Engineer: The target is an SRPBCC family protein from a Solirubrobacterales bacterium, with this sequence: MPTVTRKKKLSASPDQVYDLVSDPARLPDWWPRVVRVEDVAGRAGTERTRWTSVLGADSGRMLRLDYRCTAATRPRRYEWEHELDGTPYEAHLARQSFEIRITEAEGMSEVSLTTVNTLRGSARIAGFSMKKGQKELIDGALQALGKIFDGKAEG

The starting design is a 70-residue minibinder: MDDDDEFSLEDGFEEVIILFGSEIMFFMSEEDLIELAEEIAEYQERRERRRRRRRRRRRRDDDDYYRRRR

Predicted starting complex, target first:
């Protein structure tokens, strides 16, 4: 089961970070490829929130993926997962989830972003290779958060 | 450029790469990858057509309500 965790320190309080990352409407600001979010149902920052992320592919096509918040403990933890039932992905992907943990350190926040992908059947053999792509994805997301909160390019 | 294109096999491959990463191609057969990409393309097309239908029906319902009430 490929699980990838990456971390970044941000010049913001845990409450400030949480309010951004727990609002699906803000995903285009920091989640790679998301151009907009549609069909938000439920209150942002709660376990019942659902939404559709619209991703821009390199071809210019728009691809829609459905997500649901599965845990929300302000300001420390926010989780969501891909809604896979009835999609073609479900034959190969049993679960895809994301978790943000936020801890305070010296007036700053350390953000841990974790992806969990549980593969099915022959796709399970690819799980080791999937880690590299997931690392790049979440490093990009964390770098975008750094630009938002630190106001400068941070390494 | 601004045409309302059907989802293609290439769109399905792009989504496979987005979800699973490009390295999955080393571990799934070409036939399995093509089949998955085709299924994704068909799914995204059906979803887009359903979204357009829902938007058109919503506008029609608003017109009927407003006409009846002014």
């Amino acid at each position: 089961m490929p699980t990838v965790t990456r971390k970044k320190k941000l010049s913001a309080s845990p409450d400030q970070v949480y309010d951004l990352v727990s609002d699906p409407a803000r995903l285009p600001d920091w989640w790679p490829r998301v151009v907009r979010v549609e069909d938000v149902a439920g209150r942002a920052g709660t376990e019942r929130t659902r939404w559709t992320s619209v991703l821009g592919a390199d071809s210019g096509r728009m691809l829609r993926l459905d997500y649901r918040c599965t845990a929300a403990t302000r300001p420390r933890r926010y989780e969501w997962e891909h809604e896979l039932d009835g999609t073609p992905y479900e034959a190969h992907l049993a679960r895809q989830s994301f978790e943000i943990r936020i801890t305070e350190a010296e007036g700053m926040s350390e953000v841990s972003l974790t992806t969990v992908n549980t593969l099915r059947g022959s796709a399970r053999i690819a799980g080791f290779s999937m880690k590299k792509g997931q690392k790049e994805l979440i490093d990009g997301a964390l770098q975008a958060l750094g630009k938002i909160f630190d106001g400068k390019a941070e390494g | 450029m601004d045409d309302d294109d059907e989802f293609s096999l290439e769109d399905g491959f792009e989504e496979v790469i987005i979800l699973f990463g490009s390295e999955i191609m080393f571990f799934m057969s070409e036939e399995d990858l093509i089949e998955l990409a085709e299924e994704i393309a068909e799914y995204q097309e059906r979803r887009e057509r359903r979204r357009r239908r829902r938007r058109r029906r919503r506008r029609r319902d608003d017109d009927d309500y407003y006409r009846r009430r002014r």

How does it sit?

Analyst: Its first helix lies against target Arg61, Leu63 and Tyr89, its second against Ala126 and Ser129, and its third runs from His92 past Pro88 to Arg64. All structures and outcomes here come from computation, not measurement.

Engineer: The first step changes the binder's glutamate 15 to tryptophan, glutamate 23 to glutamine and tyrosine 43 to serine. These respectively touch target Leu63 and Tyr89, Lys132, and Thr87 and Pro88.

Analyst: The set is predicted to impair binding, and no reliable pose emerges. Crowding by tryptophan or loss of the tyrosine ring could be responsible.

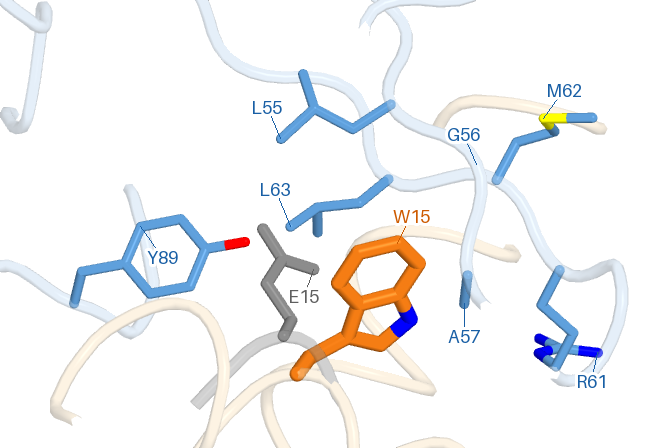
Glutamate 15 to tryptophan near target Leu63 and Tyr89, with the old side chain gray, the new orange and target residues blue. These views use one predicted model apiece and draw its polar contacts as dashes; a bond that most other predictions lack is treated as absent in the text.

Engineer: What about aspartate 5 to asparagine, in a loop grazing target Arg61?

Analyst: Predicted binding is essentially unchanged. Asparagine also grazes Arg61, so the charge seems dispensable.

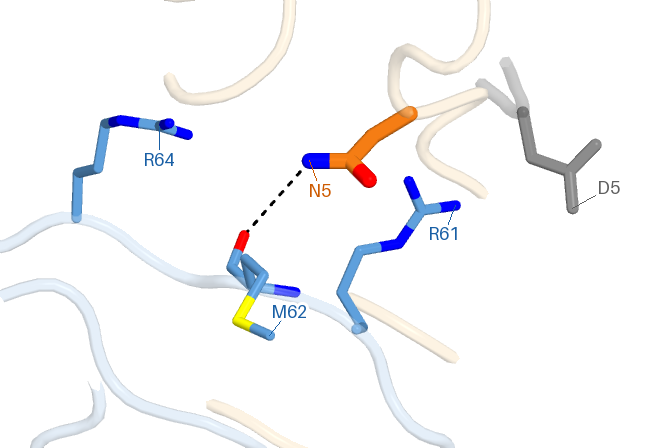
Aspartate 5 to asparagine near target Arg61.

Engineer: And leucine 36 to histidine, where the third helix packs against target His92?

Analyst: That mutation is predicted to destabilize the complex. The placement becomes uncertain, suggesting that a polar ring substitutes poorly for leucine's hydrophobic contact.

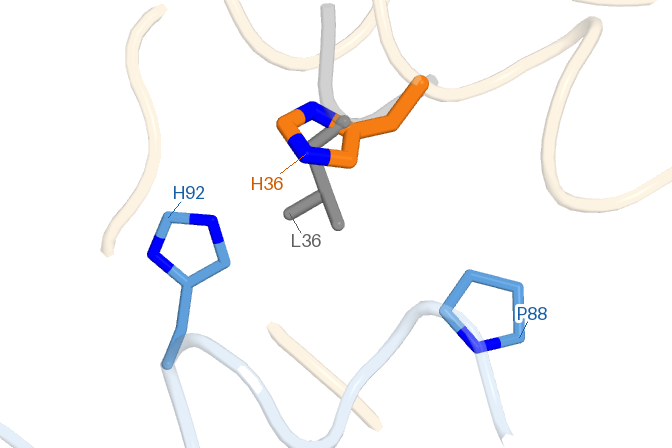
Leucine 36 to histidine near target Pro88 and His92.

Engineer: Next come phenylalanine 20 to arginine and glutamate 48 to valine. The ring contacts target His92, Leu93, Leu119 and Met130; the glutamate pairs with Arg64.

Analyst: They are predicted to be harmful, leaving no dependable pose. Putting charge in a hydrophobic patch and removing a salt bridge are both plausible causes.

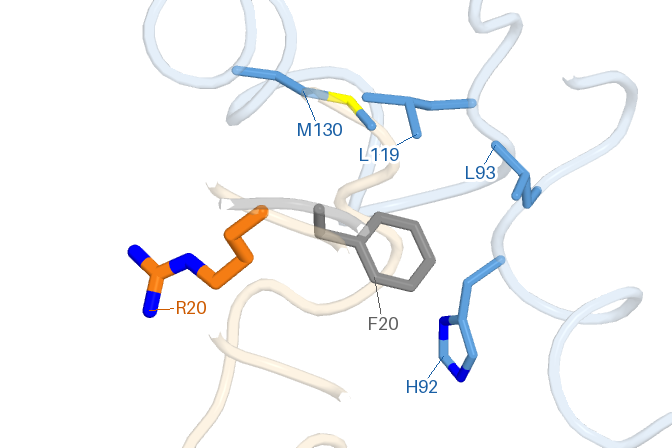
Phenylalanine 20 to arginine, overlaid on the earlier pose, near target His92, Leu93, Leu119 and Met130.

Engineer: How about methionine 1 to valine with aspartate 11 to glutamate? Met1 has no steady contact; Asp11 forms a salt bridge with target Arg61.

Analyst: This pair is predicted to boost binding and becomes the incumbent, the best design so far. Val1 stays free and Glu11 only brushes target Ser59 and Arg61. Binder Glu15 takes over the bridge and Leu19 gains target Leu65, so the benefit may be indirect.

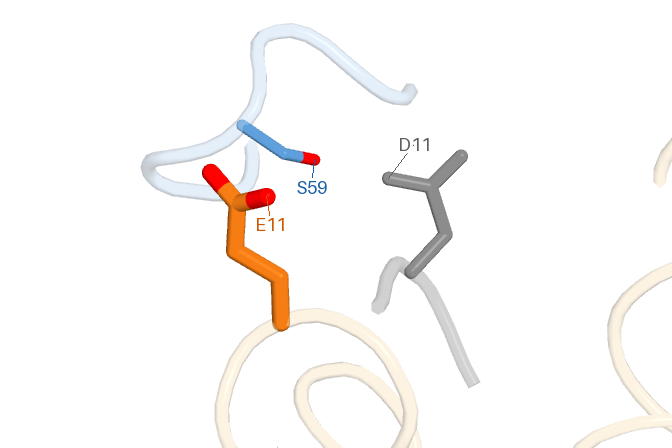
Aspartate 11 to glutamate near target Ser59, with the old binder overlaid on the new pose.

Engineer: Then arginine 51 to tyrosine? The arginine pairs with target Glu38 but sits near Arg64.

Analyst: It is predicted to improve binding and carries forward. Tyrosine packs against both residues, probably keeping contact while relieving repulsion between the arginines.

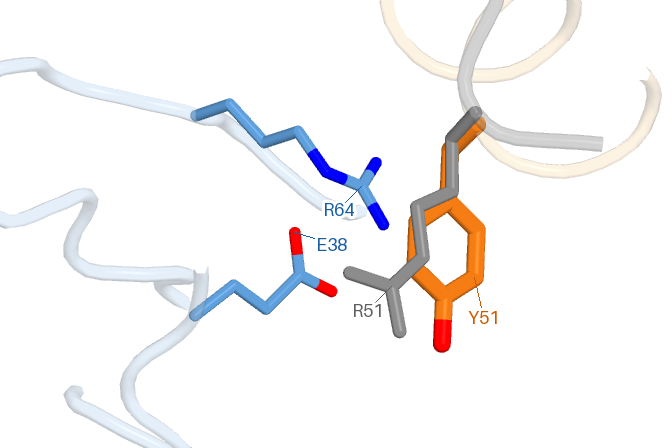
Arginine 51 to tyrosine near target Glu38 and Arg64.

Engineer: Consider leucine 19 to proline and isoleucine 24 to arginine. Leu19 rests on target Leu65 and Tyr89, Ile24 on Ala126.

Analyst: Together they are predicted to be harmless, but the incumbent stays. Proline keeps both partners and adds target Leu63, perhaps offsetting the arginine's approach to the positively charged Lys132.

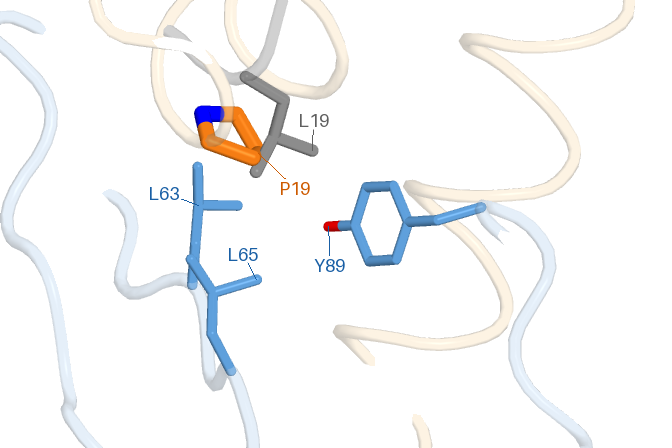
Leucine 19 to proline near target Leu63, Leu65 and Tyr89.

Engineer: What of glutamate 39 to tyrosine with glutamine 44 to arginine? Glu39 skims target Pro88; Gln44 contacts Leu63 and hydrogen-bonds to Tyr89 and the Arg64 backbone.

Analyst: Predicted binding diminishes sharply, with no trustworthy pose. Disrupting glutamine's hydrogen bonds is a likely cause, though neither mutation is isolated.

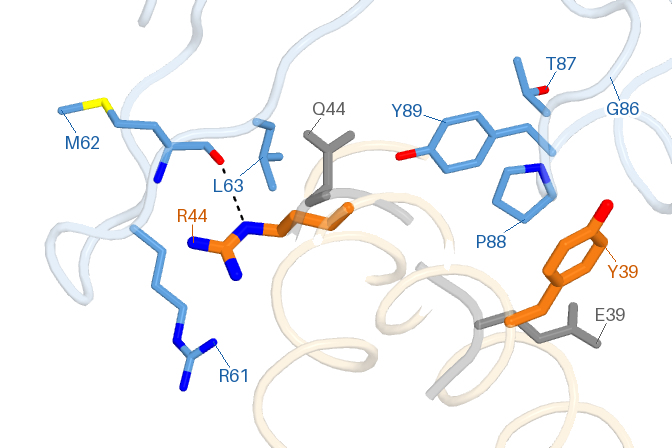
Glutamine 44 to arginine and glutamate 39 to tyrosine near target Leu63, Pro88 and Tyr89.

Engineer: Take glutamate 23 to tyrosine and tyrosine 43 to leucine. Glu23 now touches target Ser129, while Tyr43 covers Thr87 and Pro88.

Analyst: These are predicted to destabilize the complex greatly, and its arrangement is unresolved. Aromatic rings stack well on proline, which may matter here, but both replacements of Tyr43 coincide with changes at 23.

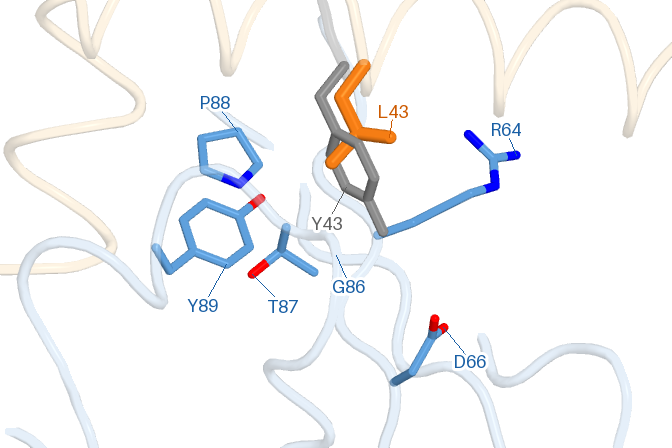
Tyrosine 43 to leucine near target Thr87 and Pro88.

Engineer: Suppose we change phenylalanine 20 to valine and glutamate 23 to isoleucine. The ring contacts target His92, Leu93 and Met130; the glutamate, Ser129.

Analyst: The pair is predicted to be very harmful. The binder shifts, Ile23 meets target Leu119, and binder Glu14 loses its hydrogen bonds to target Ser59. Valine makes only glancing contacts, probably too small to fill the patch.

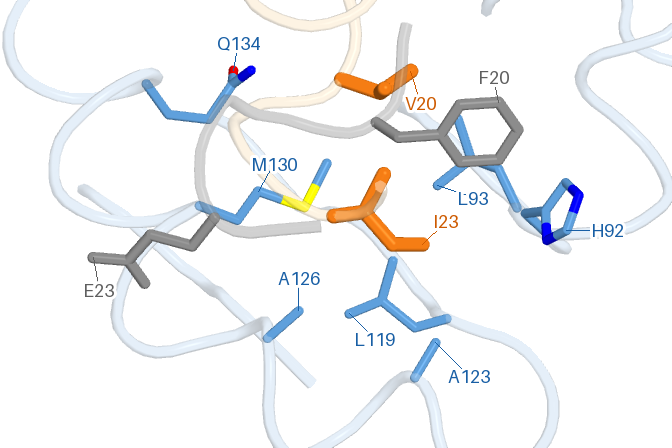
Phenylalanine 20 to valine and glutamate 23 to isoleucine near target Leu93, Leu119 and Met130, with the old binder overlaid on the new pose.

Engineer: And leucine 19 to lysine, phenylalanine 20 to leucine and isoleucine 24 to arginine? Those positions cover target Leu65 and Tyr89, the His92 patch, and Ala126.

Analyst: They are predicted to diminish binding. Lysine keeps its predecessor's partners, but Leu20 only grazes target Met130 and Gln134, and Arg24 grazes Ala126. Since Arg24 is tolerated alongside Pro19, the missing ring is a stronger suspect.

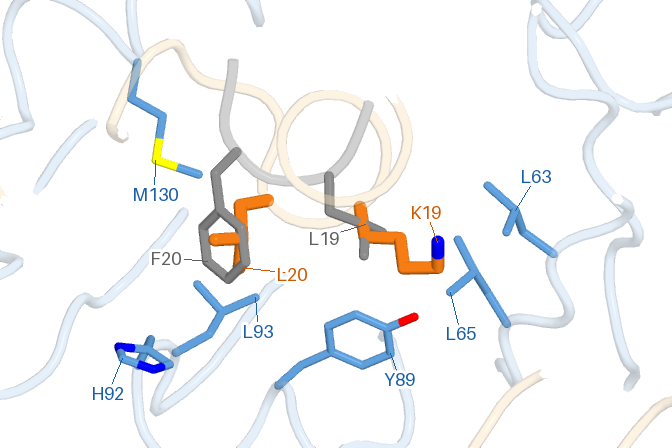
Leucine 19 to lysine and phenylalanine 20 to leucine near target Leu65, Tyr89, His92 and Leu93.

Engineer: What about glutamate 39 to leucine alone, at the edge of target Pro88?

Analyst: The prediction is neutral, so it is not kept. Leucine likewise skims Pro88, suggesting a peripheral position.

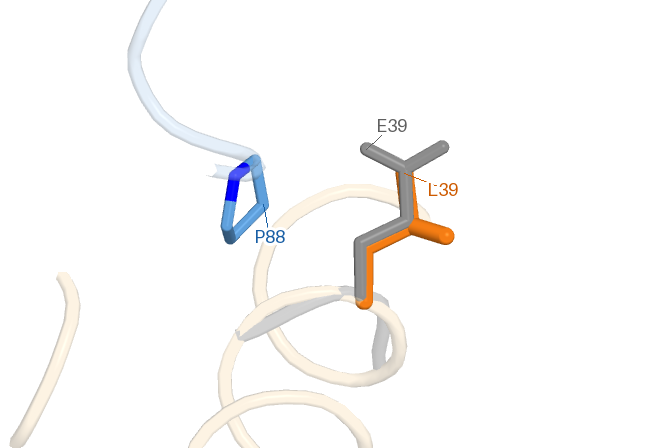
Glutamate 39 to leucine near target Pro88.

Engineer: Now glutamate 15 to valine, isoleucine 40 to leucine and tyrosine 51 to aspartate. These respectively contact target Arg61 and Leu63, Pro88 and Tyr89, and Glu38 and Arg64.

Analyst: Predicted binding holds level, and the incumbent remains. Val15 keeps Leu63 and Leu40 keeps both partners. Asp51 pairs with target Arg64 but approaches Glu38 and Asp39, so attraction and repulsion may cancel.

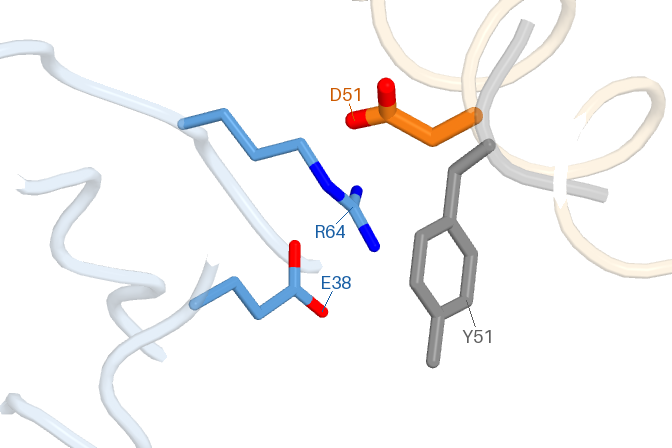
Tyrosine 51 to aspartate near target Glu38 and Arg64.

Engineer: How do isoleucine 18 to leucine and tyrosine 51 to leucine fare? Ile18 packs against target Arg33, Ala57 and Leu63; Tyr51 against Glu38 and Arg64.

Analyst: They are predicted to impair binding severely. Leu18 loses Leu63, while Leu51 hardly reaches its charged neighbors, offering neither a broad ring nor a salt bridge. Either loss could contribute.

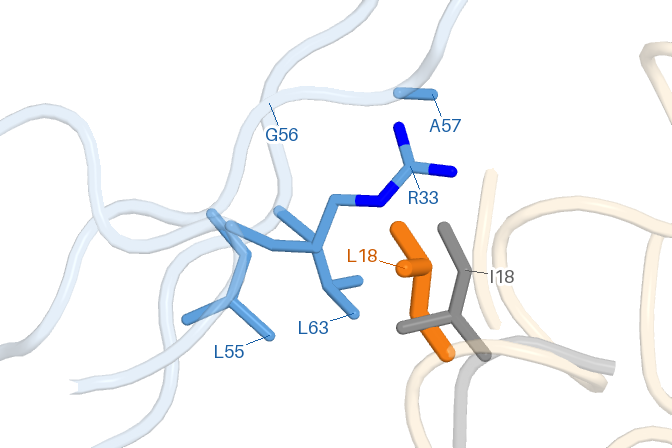
Isoleucine 18 to leucine near target Arg33, Ala57 and Leu63.

Engineer: Next, glutamate 23 to leucine, beside target Ser129, and arginine 54 to valine, where the arginine pairs with target Asp39.

Analyst: This step is predicted to be harmful. Leucine retains Ser129, but valine has no lasting contact, so the missing salt bridge may contribute.

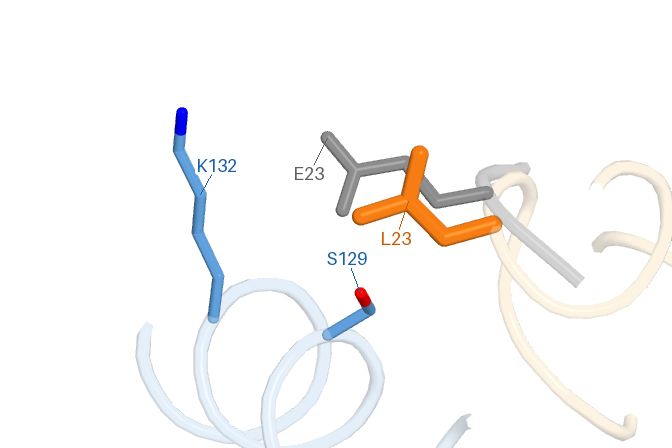
Glutamate 23 to leucine near target Ser129 and Lys132.

Engineer: And glutamate 23 to isoleucine with aspartate 32 to glutamate? Glu23 rests on target Ser129, and Asp32 brushes Ser122.

Analyst: The complex is predicted to be destabilized. Isoleucine adds target Ala126, and Glu32 loses only a faint contact, so the contacts offer little explanation.

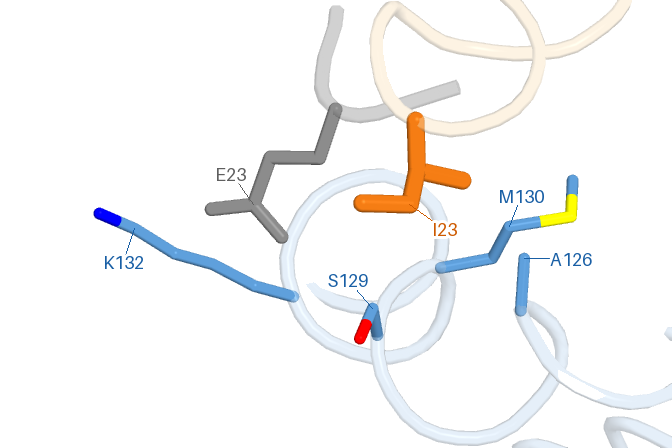
Glutamate 23 to isoleucine near target Ala126 and Ser129.

Engineer: Then aspartate 3 to glutamine and leucine 19 to valine? Asp3 has no steady partner; Leu19 contacts target Leu65 and Tyr89.

Analyst: They are predicted to be helpful, and both are kept. Gln3 stays free, while Val19 retains its packing and adds a backbone hydrogen bond with target Gln96. Binder Phe20 gains target Tyr89, so a smaller neighbor may let it settle closer.

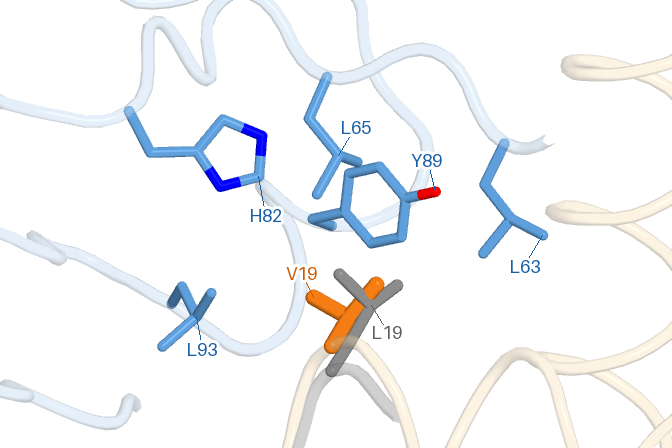
Leucine 19 to valine near target Leu65 and Tyr89.

Engineer: What about glutamate 15 to alanine, isoleucine 24 to phenylalanine and phenylalanine 27 to lysine? Glu15 contacts target Arg61 and Leu63, Ile24 now grazes Ala126, and Phe27 covers Ala126 and Ser129.

Analyst: The trio is predicted to stabilize the complex and becomes the incumbent. Ala15 keeps Leu63, Lys27 makes only light contact, and Phe24 spans target His92, Leu119 and Ala126. That broader packing plausibly outweighs the losses, including Val19's hydrogen bond, though its effect is not isolated.

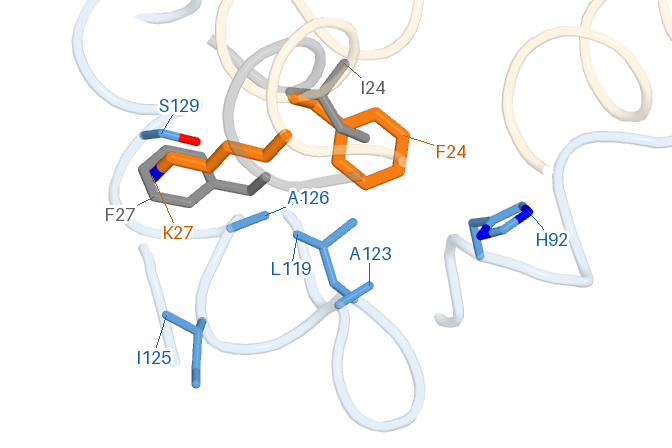
Isoleucine 24 to phenylalanine and phenylalanine 27 to lysine near target His92, Leu119, Ala126 and Ser129.

Engineer: Which design is best overall?

Analyst: That one, predicted to bind far better than the start. It carries Val1, Gln3, Glu11, Ala15, Val19, Phe24, Lys27 and Tyr51: VDQDDEFSLEEGFEAVIIVFGSEFMFKMSEEDLIELAEEIAEYQERRERRYRRRRRRRRRDDDDYYRRRR

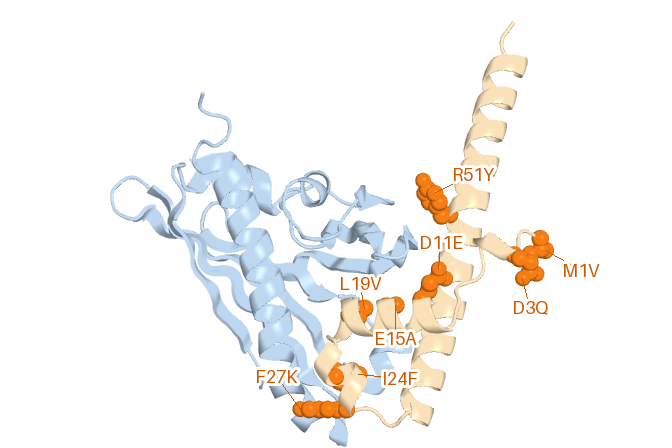
The final complex, with the target pale blue, the binder pale orange and changed side chains as orange spheres.

Engineer: What does this target want from a binder?

Analyst: The predictions favor a hydrophobic center: aromatic rings at binder 20 and 24 against target His92 and Leu119, Ile18 and a small residue at 15 against Leu63, and compact Val19 against Leu65 and Tyr89. Along the third helix, they favor Leu36 on target His92, isoleucine or leucine at 40 and Tyr43 on Pro88, hydrogen-bonding Gln44, and Tyr51 between Glu38 and Arg64.

Around that center, binder Glu11, Arg47, Glu48 and Arg54 pair with target Arg61, Asp66, Arg64 and Asp39 respectively, while binder Glu14 hydrogen-bonds to target Ser59.

The predictions disfavor histidine at binder 36 and arginine at 51. They also argue against shrinking or charging Phe20, or replacing Glu23, Tyr43 or Gln44, although that evidence comes only from combined mutations.